Fitting a nanobody to a greasy, positively charged site

How do you cover a surface that is both oily and charged? On this target, a cytosolic protein from Borreliaceae (possibly one domain of it), a mostly helical site sets leucines, isoleucines and phenylalanines beside lysines and arginine. A binder has to bury the hydrophobic side chains without stranding their charged neighbors.

The target sequence: MRQEKTSKMPFNKVVDRRLKVFWVIQKLQHNYFKNKKKYSLKNVVMMVNSILEKKGFKTVTKRTIQSDIKNFEEIGLLKTNFNPLGKNNGSFTYYIINKTLEKIANKAISKTYFIQKKKT

The starting nanobody: QVQLQESGGGLVQPGGSLRLSCAASGSGFSSYPAGWYRQPPGKQREWVATIDDDDETAYADSVKGRFAISRDNAKNTVYLQMNDLKPEDTAVYYCNAFTLENISWGQGTQVTVSS

Co-folded model of the target and the binder:
Amino acid sequence: MRQEKTSKMPFNKVVDRRLKVFWVIQKLQHNYFKNKKKYSLKNVVMMVNSILEKKGFKTVTKRTIQSDIKNFEEIGLLKTNFNPLGKNNGSFTYYIINKTLEKIANKAISKTYFIQKKKT
Amino acid sequence: QVQLQESGGGLVQPGGSLRLSCAASGSGFSSYPAGWYRQPPGKQREWVATIDDDDETAYADSVKGRFAISRDNAKNTVYLQMNDLKPEDTAVYYCNAFTLENISWGQGTQVTVSS
């Protein structure tokens, strides 16, 4: 399928990966909000790497994904929230997305989602 | 790479206005969203406003209706017009490009709102 709209930004491997990370977080957070399905950093890493492989990129480490998330926190796109599950029930971490800034991120995702590594 | 330098800060009374400038060096500036951030005394840096490459804007709730972000791509400059300033707007203000590749913070420009 060809996207008729062209991106103004040149391809950047790090930016492209980071937009995929954010997209995955949006999907996991939506599923948590709607269906109460908890998720973890492991889920983020697995889903991002699945997308990278399908698009012809090498997978990345958990540390790389953690750095991407830290970048999002620094620019205010999201916050990490720690939610204890009570005594002896452990805890889980989820992300709170800045809904206002999310609109700008969604535009960037749309532009880069259709611009990917060329395949033969 | 894009390098950014902030200016235009100062001391102003409550209710006053200031216009901050963020001058960019490099040729890729207009291809990225740009944003303003601030660090109040003793607090962590927080997001204030963003303008994307299509000139669409987004604002933190605390500044909505008082601040306006704009850009002049011919001058490689991003602006923050701050109106109706309040003591809680006192902070060091930083600009940065929303490149998602690297984040490098400059010295910023001090805004102090005090009677």
């Amino acid at each position: 399928m060809r996207q008729e709209k062209t991106s103004k930004m040149p391809f950047n491997k790090v930016v492209d990966r980071r937009l995929k990370v954010f997209w995955v977080i949006q999907k996991l957070q939506h599923n948590y909000f709607k269906n109460k399905k908890k998720y973890s950093l492991k889920n983020v890493v697995m889903m991002v790497n699945s997308i990278l492989e399908k698009k012809g990129f090498k997978t990345v480490t958990k540390r790389t994904i953690q750095s991407d998330i830290k970048n999002f926190e620094e620019i205010g796109l999201l916050k990490t929230n720690f939610n204890p599950l009570g005594k002896n029930n452990g805890s889980f971490t989820y992300y709170i997305i800045n809904k206002t800034l999310e609109k700008i991120a969604n535009k960037a995702i749309s532009k880069t989602y259709f611009i990917q590594k060329k395949k033969t | 790479q894009v390098q950014l330098q902030e200016s235009g800060g100062g001391l102003v009374q409550p209710g006053g206005s200031l216009r901050l400038s963020c001058a960019a060096s490099g040729s890729g500036f207009s291809s990225y969203p740009a944003g303003w951030y601030r660090q109040p005394p003793g607090k962590q840096r927080e997001w204030v406003a963003t303008i994307d490459d299509d000139d669409e804007t987004a604002y933190a709730d605390s500044v909505k209706g008082r601040f306006a972000i704009s850009r002049d791509n011919a001058k490689n400059t991003v602006y923050l017009q701050m109106n109706d300033l309040k003591p809680e707007d006192t902070a060091v203000y930083y600009c940065n490009a929303f490149t998602l590749e690297n984040i490098s913070w400059g010295q910023g420009t001090q805004v102090t709102v005090s009677s």

Residues are numbered sequentially along each chain, without antibody numbering conventions. All structures and outcomes here are computed, and none has been confirmed by experiment.

At the start, the nanobody's CDR2 loop offers acidic side chains to the target's lysines, while CDR3 lies against its Val15, Arg18, Leu19 and Ile75. Each design mutates the best nanobody so far, the working design, and is compared with it.

1. Is the design with serine 31 to lysine and threonine 50 to serine a weaker or stronger partner for the target? Result: Neither, by prediction. In CDR1, Ser31 only grazes the target's Met9, and lysine does little more, brushing Lys8 too. In CDR2, Thr50 rests against the target's Leu101 and Ile104, a contact that fades with serine, which is a methyl group smaller. That snug fit seems dispensable, and the working design stays.

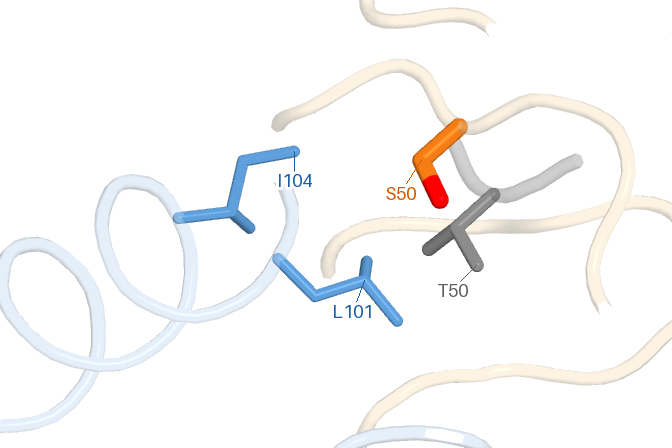
Threonine 50 to serine beside the target's Leu101 and Ile104, with the old side chain in gray, the new one in orange and target residues in blue. Only one of the repeated predictions is pictured each time, with dashes for its possible hydrogen bonds; the text goes by what most predictions agree on, which may be fewer bonds.

2. What happens to binding when the nanobody carries tyrosine 59 to histidine? Result: Predicted binding stays level. Tyr59, in CDR2, just reaches the target's Thr100, and histidine makes no lasting contact, so there is probably little to lose here. The mutation is not kept.

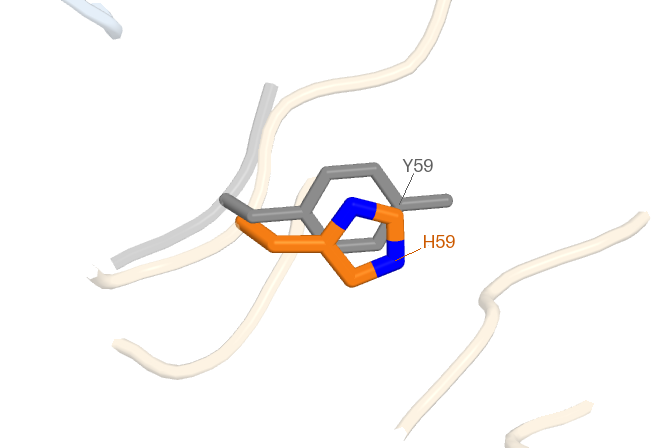
Tyrosine 59 to histidine, with no target residue near enough to draw.

3. Do aspartate 54 to leucine and leucine 100 to threonine send binding up, down or nowhere? Result: Down, in the model. Asp54, in CDR2, forms salt bridges with the target's Lys8, Lys107 and Lys111, which uncharged leucine cannot replace. Leu100, in CDR3, lies against the target's Val15 and Leu19 and makes a backbone hydrogen bond to Arg18. The smaller, more polar threonine sits by Asn12 and Val14 instead. The binder's Asp52 also loses its salt bridge to the target's Lys107. Either mutation could be responsible, and both are dropped.

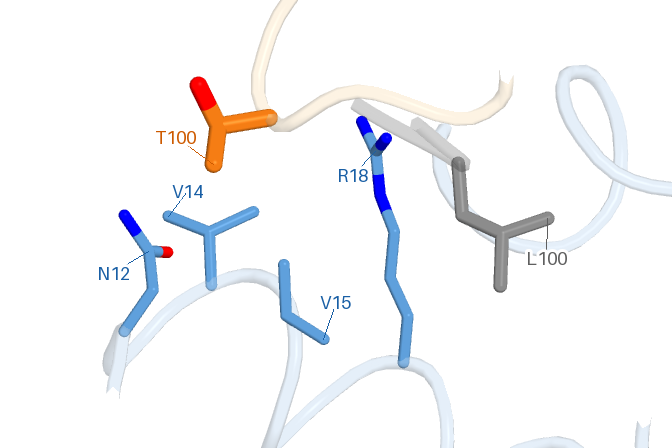
Leucine 100 to threonine near the target's Asn12, Val14, Val15 and Arg18, with the old binder overlaid on the new pose.

4. Good or bad for binding: phenylalanine 98 to asparagine with leucine 100 to glutamate? Result: Bad, the prediction says. These CDR3 positions normally cover hydrophobic target residues, Ile75 for Phe98 and Val15 and Leu19 for Leu100. The model cannot place the mutant reliably, so its contacts are unknown. Burying an amide and a charge against such surfaces is plausibly costly, and neither is kept.

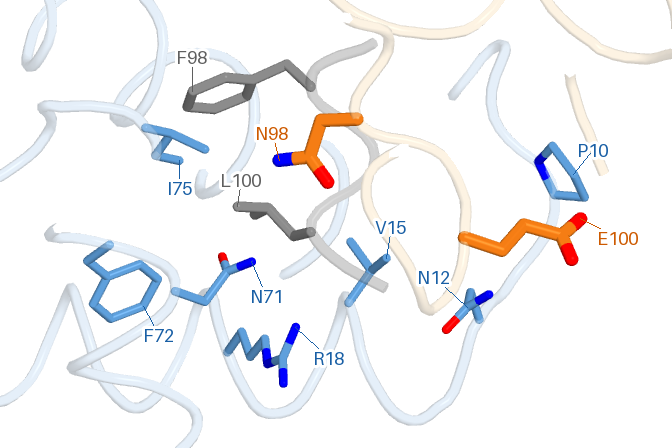
Leucine 100 to glutamate and phenylalanine 98 to asparagine, overlaid on the earlier pose near the target's Val15, Arg18, Phe72 and Ile75.

5. Do serine 31 to threonine and threonine 50 to arginine make a weaker or stronger partner? Result: Far weaker, by prediction. No trustworthy pose emerges. The change at the binder's position 31 is modest and peripheral, whereas arginine at 50 puts a long, charged side chain where threonine meets the target's Leu101 and Ile104. Arginine is the likelier cause, though this pair cannot prove it. The working design is unchanged.

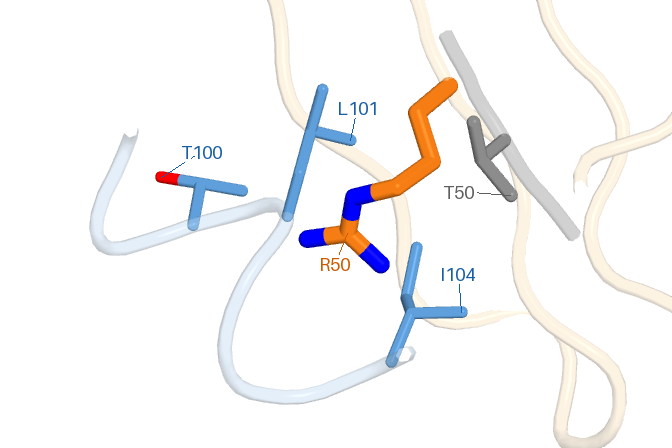
Threonine 50 to arginine beside the target's Thr100, Leu101 and Ile104.

6. How does binding respond to aspartate 54 to leucine together with phenylalanine 98 to valine? Result: It is expected to hold level. Leu54 again gives up the aspartate's salt bridges and only skims the target's Lys107. Val98, still hydrophobic, keeps the contact with the target's Ile75. Neither is adopted, but since Leu54 is tolerated here, Thr100 becomes the main suspect in design 3.

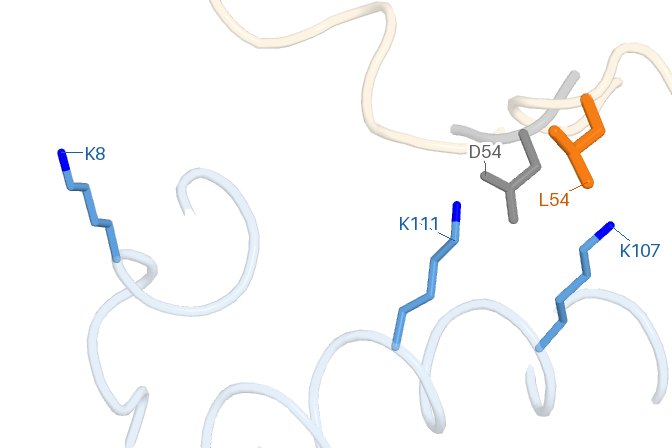
Aspartate 54 to leucine near the target's Lys8, Lys107 and Lys111.

7. Up, down or flat: what do aspartate 52 to tyrosine and leucine 100 to valine do to binding? Result: Sharply down, as computed. The model finds no dependable placement. Tyrosine removes the CDR2 charge that pairs with the target's Lys107, and valine has less reach than leucine toward the target's Val15 and Leu19. Either could matter, and both are discarded.

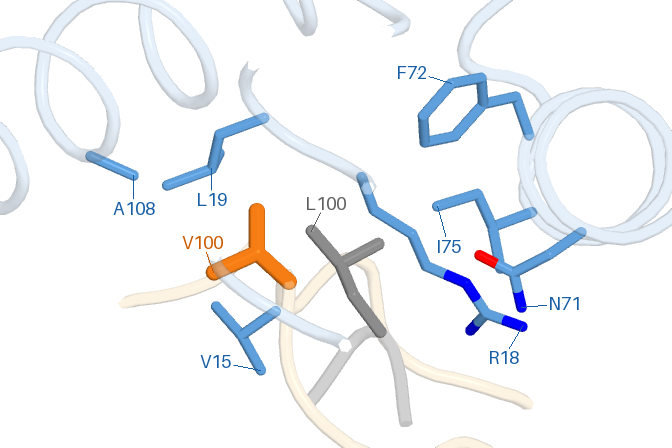
Leucine 100 to valine among target residues including Val15, Arg18, Leu19 and Phe72.

8. Are proline 33 to leucine and threonine 50 to tyrosine good or bad for binding? Result: Very bad, in the prediction. Pro33, in CDR1, and Thr50 both lean on the target's Ile104. With larger side chains at both positions, the model settles on no convincing pose. Crowding is a reasonable guess, and the working design stands.

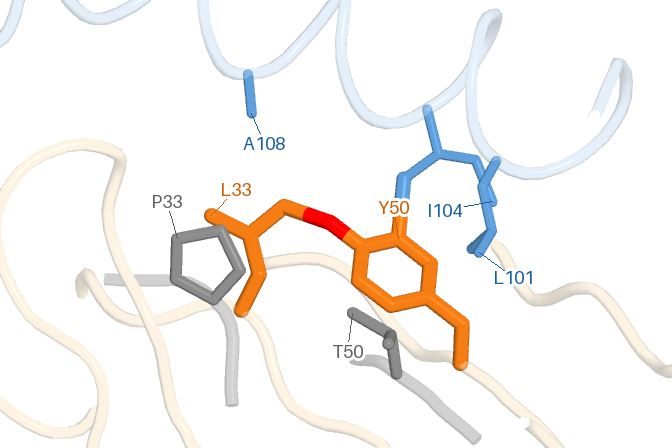
Threonine 50 to tyrosine and proline 33 to leucine near the target's Leu101, Ile104 and Ala108.

9. Is the threonine 57 to isoleucine design a weaker or stronger partner? Result: Stronger, according to the model. Neither side chain at this CDR2 position holds a steady contact with the target. Over in CDR3, Glu101 gains a backbone hydrogen bond to the target's Asn71, but that bond also appears in designs 1 and 6 without a net benefit. The contacts therefore leave the gain unexplained. Ile57 joins the working design.

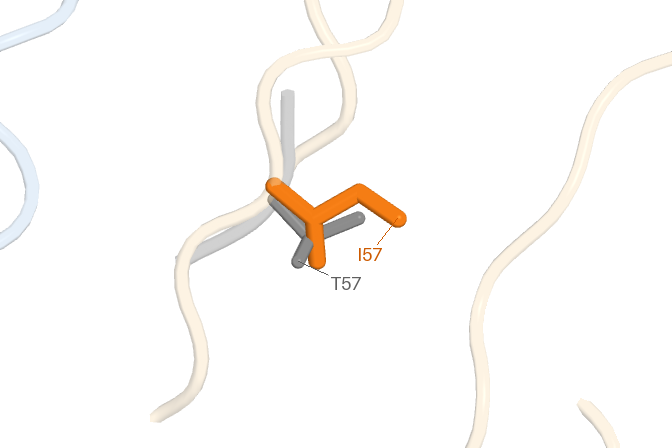
Threonine 57 to isoleucine, with no target residue within drawing range.

10. What happens to binding with serine 31 to threonine alone? Result: Predicted binding is about the same. In the current working design, Ser31 hydrogen bonds to the backbone of the target's Lys8. Threonine loses that bond and only grazes Met9, apparently at no cost. It is not kept, but its mildness points further toward Arg50 as the trouble in design 5.

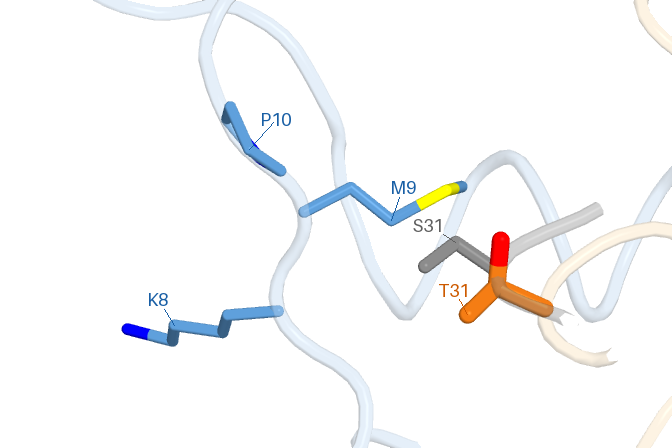
Serine 31 to threonine beside the target's Lys8, Met9 and Pro10.

11. Does binding go up, down or stay flat with aspartate 53 to asparagine and leucine 100 to phenylalanine? Result: Far up, by prediction. In CDR2, Asp53 touches the target's Lys8 and pairs with Lys111, while neutral asparagine keeps neither contact. Leu100 by now lies against the target's Val15, Arg18, Leu19 and Phe72. Phenylalanine retains all of these, along with the backbone hydrogen bond to Arg18, and extends to Phe22, Ile75 and Leu77. The binder's Asn102 also gains a hydrogen bond to the target's Arg18. A broad ring filling a hydrophobic pocket is the natural explanation, although neither mutation is tested alone. Both enter the working design.

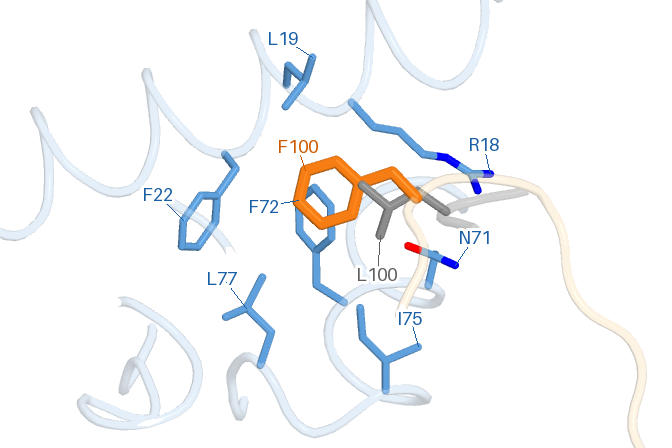
Leucine 100 to phenylalanine among the target's Arg18, Leu19, Phe22, Asn71, Phe72, Ile75 and Leu77.

12. Good or bad for binding: aspartate 52 to threonine with phenylalanine 100 to tyrosine? Result: Very bad, as modelled. The pose shifts. Thr52 rests on the target's Ile104 in place of the salt bridge to Lys107, and the binder's Asp54 loses that lysine too. Tyr100 keeps the target's Val15, Leu19 and Ile75 but no longer reaches Phe22, Phe72 or Leu77. Its hydroxyl may be unwelcome in so oily a pocket, though the missing charge could account for the drop instead. Neither mutation is kept.

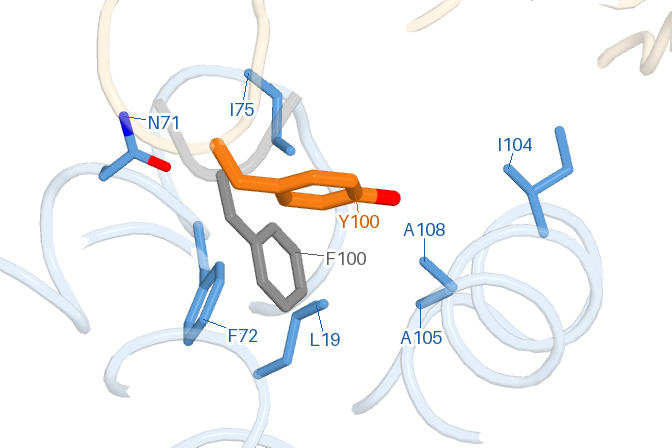
Phenylalanine 100 to tyrosine near target residues including Leu19, Phe72, Ile75 and Ile104.

13. Does aspartate 52 to leucine give a weaker or stronger partner? Result: Much weaker, the model predicts. Leucine makes only glancing contact with the target's Ile104 and Lys107. The salt bridge from position 52 is gone, and the binder's Asp54 loses its own bridge to that lysine. This single mutation shows that Asp52 matters in the model, probably by anchoring CDR2 to the target's Lys107, and its loss may also explain designs 7 and 12. Aspartate stays.

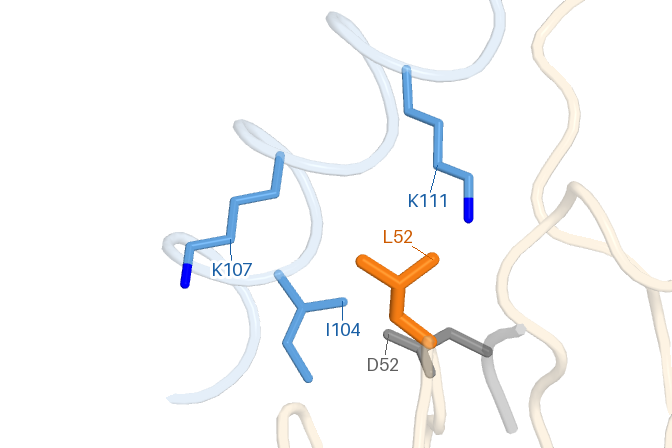
Aspartate 52 to leucine beside the target's Ile104, Lys107 and Lys111.

14. What becomes of binding with phenylalanine 98 to tryptophan? Result: Predicted binding deteriorates. In the working design, Phe98 nestles against the target's Ile75, Leu77, Leu101, Ile104 and Ala105, and tryptophan touches the same residues. Nearby, however, the binder's Phe100 loses the target's Phe22, Ile75 and Leu77. The bulkier ring seems to push its neighbor partly out of the pocket, so Phe98 is retained.

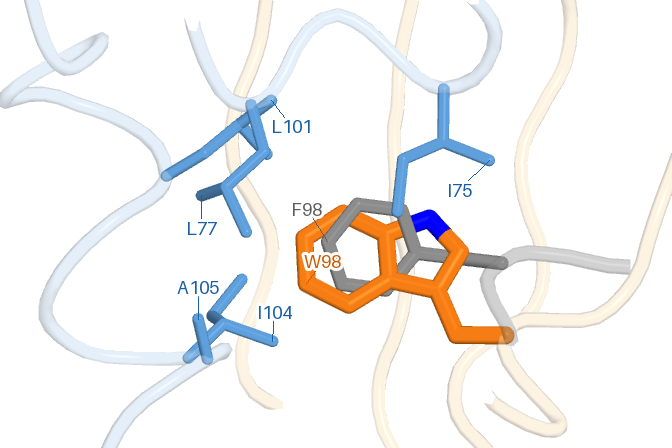
Phenylalanine 98 to tryptophan among the target's Ile75, Leu77, Leu101, Ile104 and Ala105.

15. Up, down or flat for phenylalanine 100 to threonine with asparagine 102 to glutamine? Result: Far down, by prediction. The pose moves, and Thr100 keeps the backbone hydrogen bond to the target's Arg18 but none of the ring's hydrophobic contacts. Gln102, also in CDR3, lacks the asparagine's hydrogen bond to that arginine. An emptied pocket is the likelier cause and would agree with design 3, but glutamine may contribute. Both are dropped.

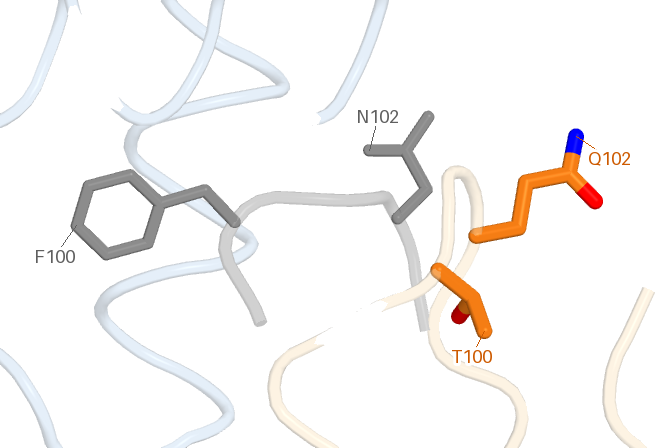
Phenylalanine 100 to threonine and asparagine 102 to glutamine, with the old binder overlaid on the new pose and no target residue close enough to draw.

16. Is proline 33 to tyrosine good or bad for binding? Result: Neither, as computed. Tyrosine rests on the target's Ile104 as proline does, although the binder's Phe98 loses some hydrophobic contacts. Position 33 apparently has room for a large side chain, which suggests that Tyr50 is the bigger problem in design 8. The working design keeps proline.

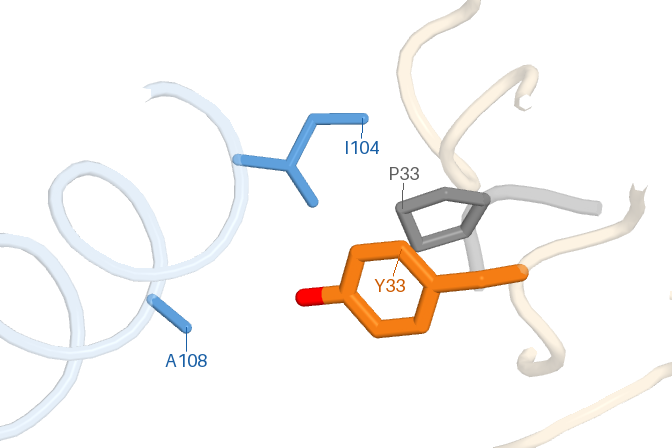
Proline 33 to tyrosine near the target's Ile104 and Ala108.

The best overall is design 11, which carries threonine 57 to isoleucine, aspartate 53 to asparagine and leucine 100 to phenylalanine. It is predicted to bind far better than the starting nanobody, with moderate confidence in the modelled interface.

Its sequence: QVQLQESGGGLVQPGGSLRLSCAASGSGFSSYPAGWYRQPPGKQREWVATIDNDDEIAYADSVKGRFAISRDNAKNTVYLQMNDLKPEDTAVYYCNAFTFENISWGQGTQVTVSS

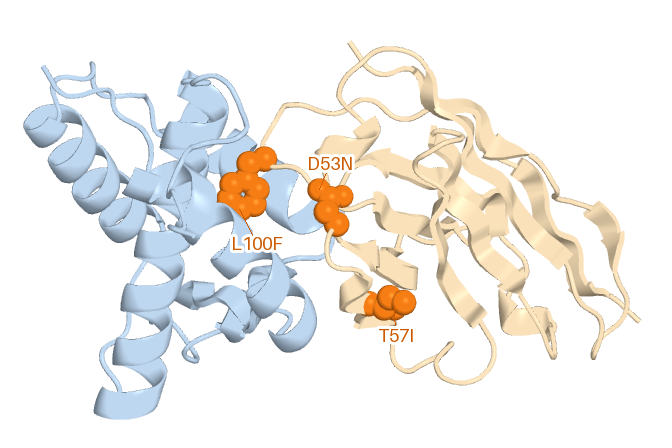
The final complex, with the target in pale blue, the binder in pale orange and side chains that differ from the start as orange spheres.

So what does this target want from a binder? The predictions favor hydrophobic CDR3 side chains beside an acidic anchor in CDR2. Phenylalanine suits position 100, where it reaches the pocket lined by the target's Val15, Leu19, Phe22, Phe72, Ile75 and Leu77. Designs with smaller or more polar residues there fare worse, though each carries a second mutation. Position 98 does well with phenylalanine and tolerates valine in an earlier background, but tryptophan appears too large.

Among the binder's charges, the predictions favor keeping Asp52 opposite the target's Lys107, while the aspartates at 53 and 54 look expendable. They also favor isoleucine at 57, for reasons the contacts do not reveal, and a small threonine or serine at 50, facing the target's Leu101 and Ile104. Positions 31, 33 and 59 offer some latitude. The changes to avoid are removing the charge at 52, adding bulk at 50 or 98, and putting polar groups into the pocket that Phe100 fills.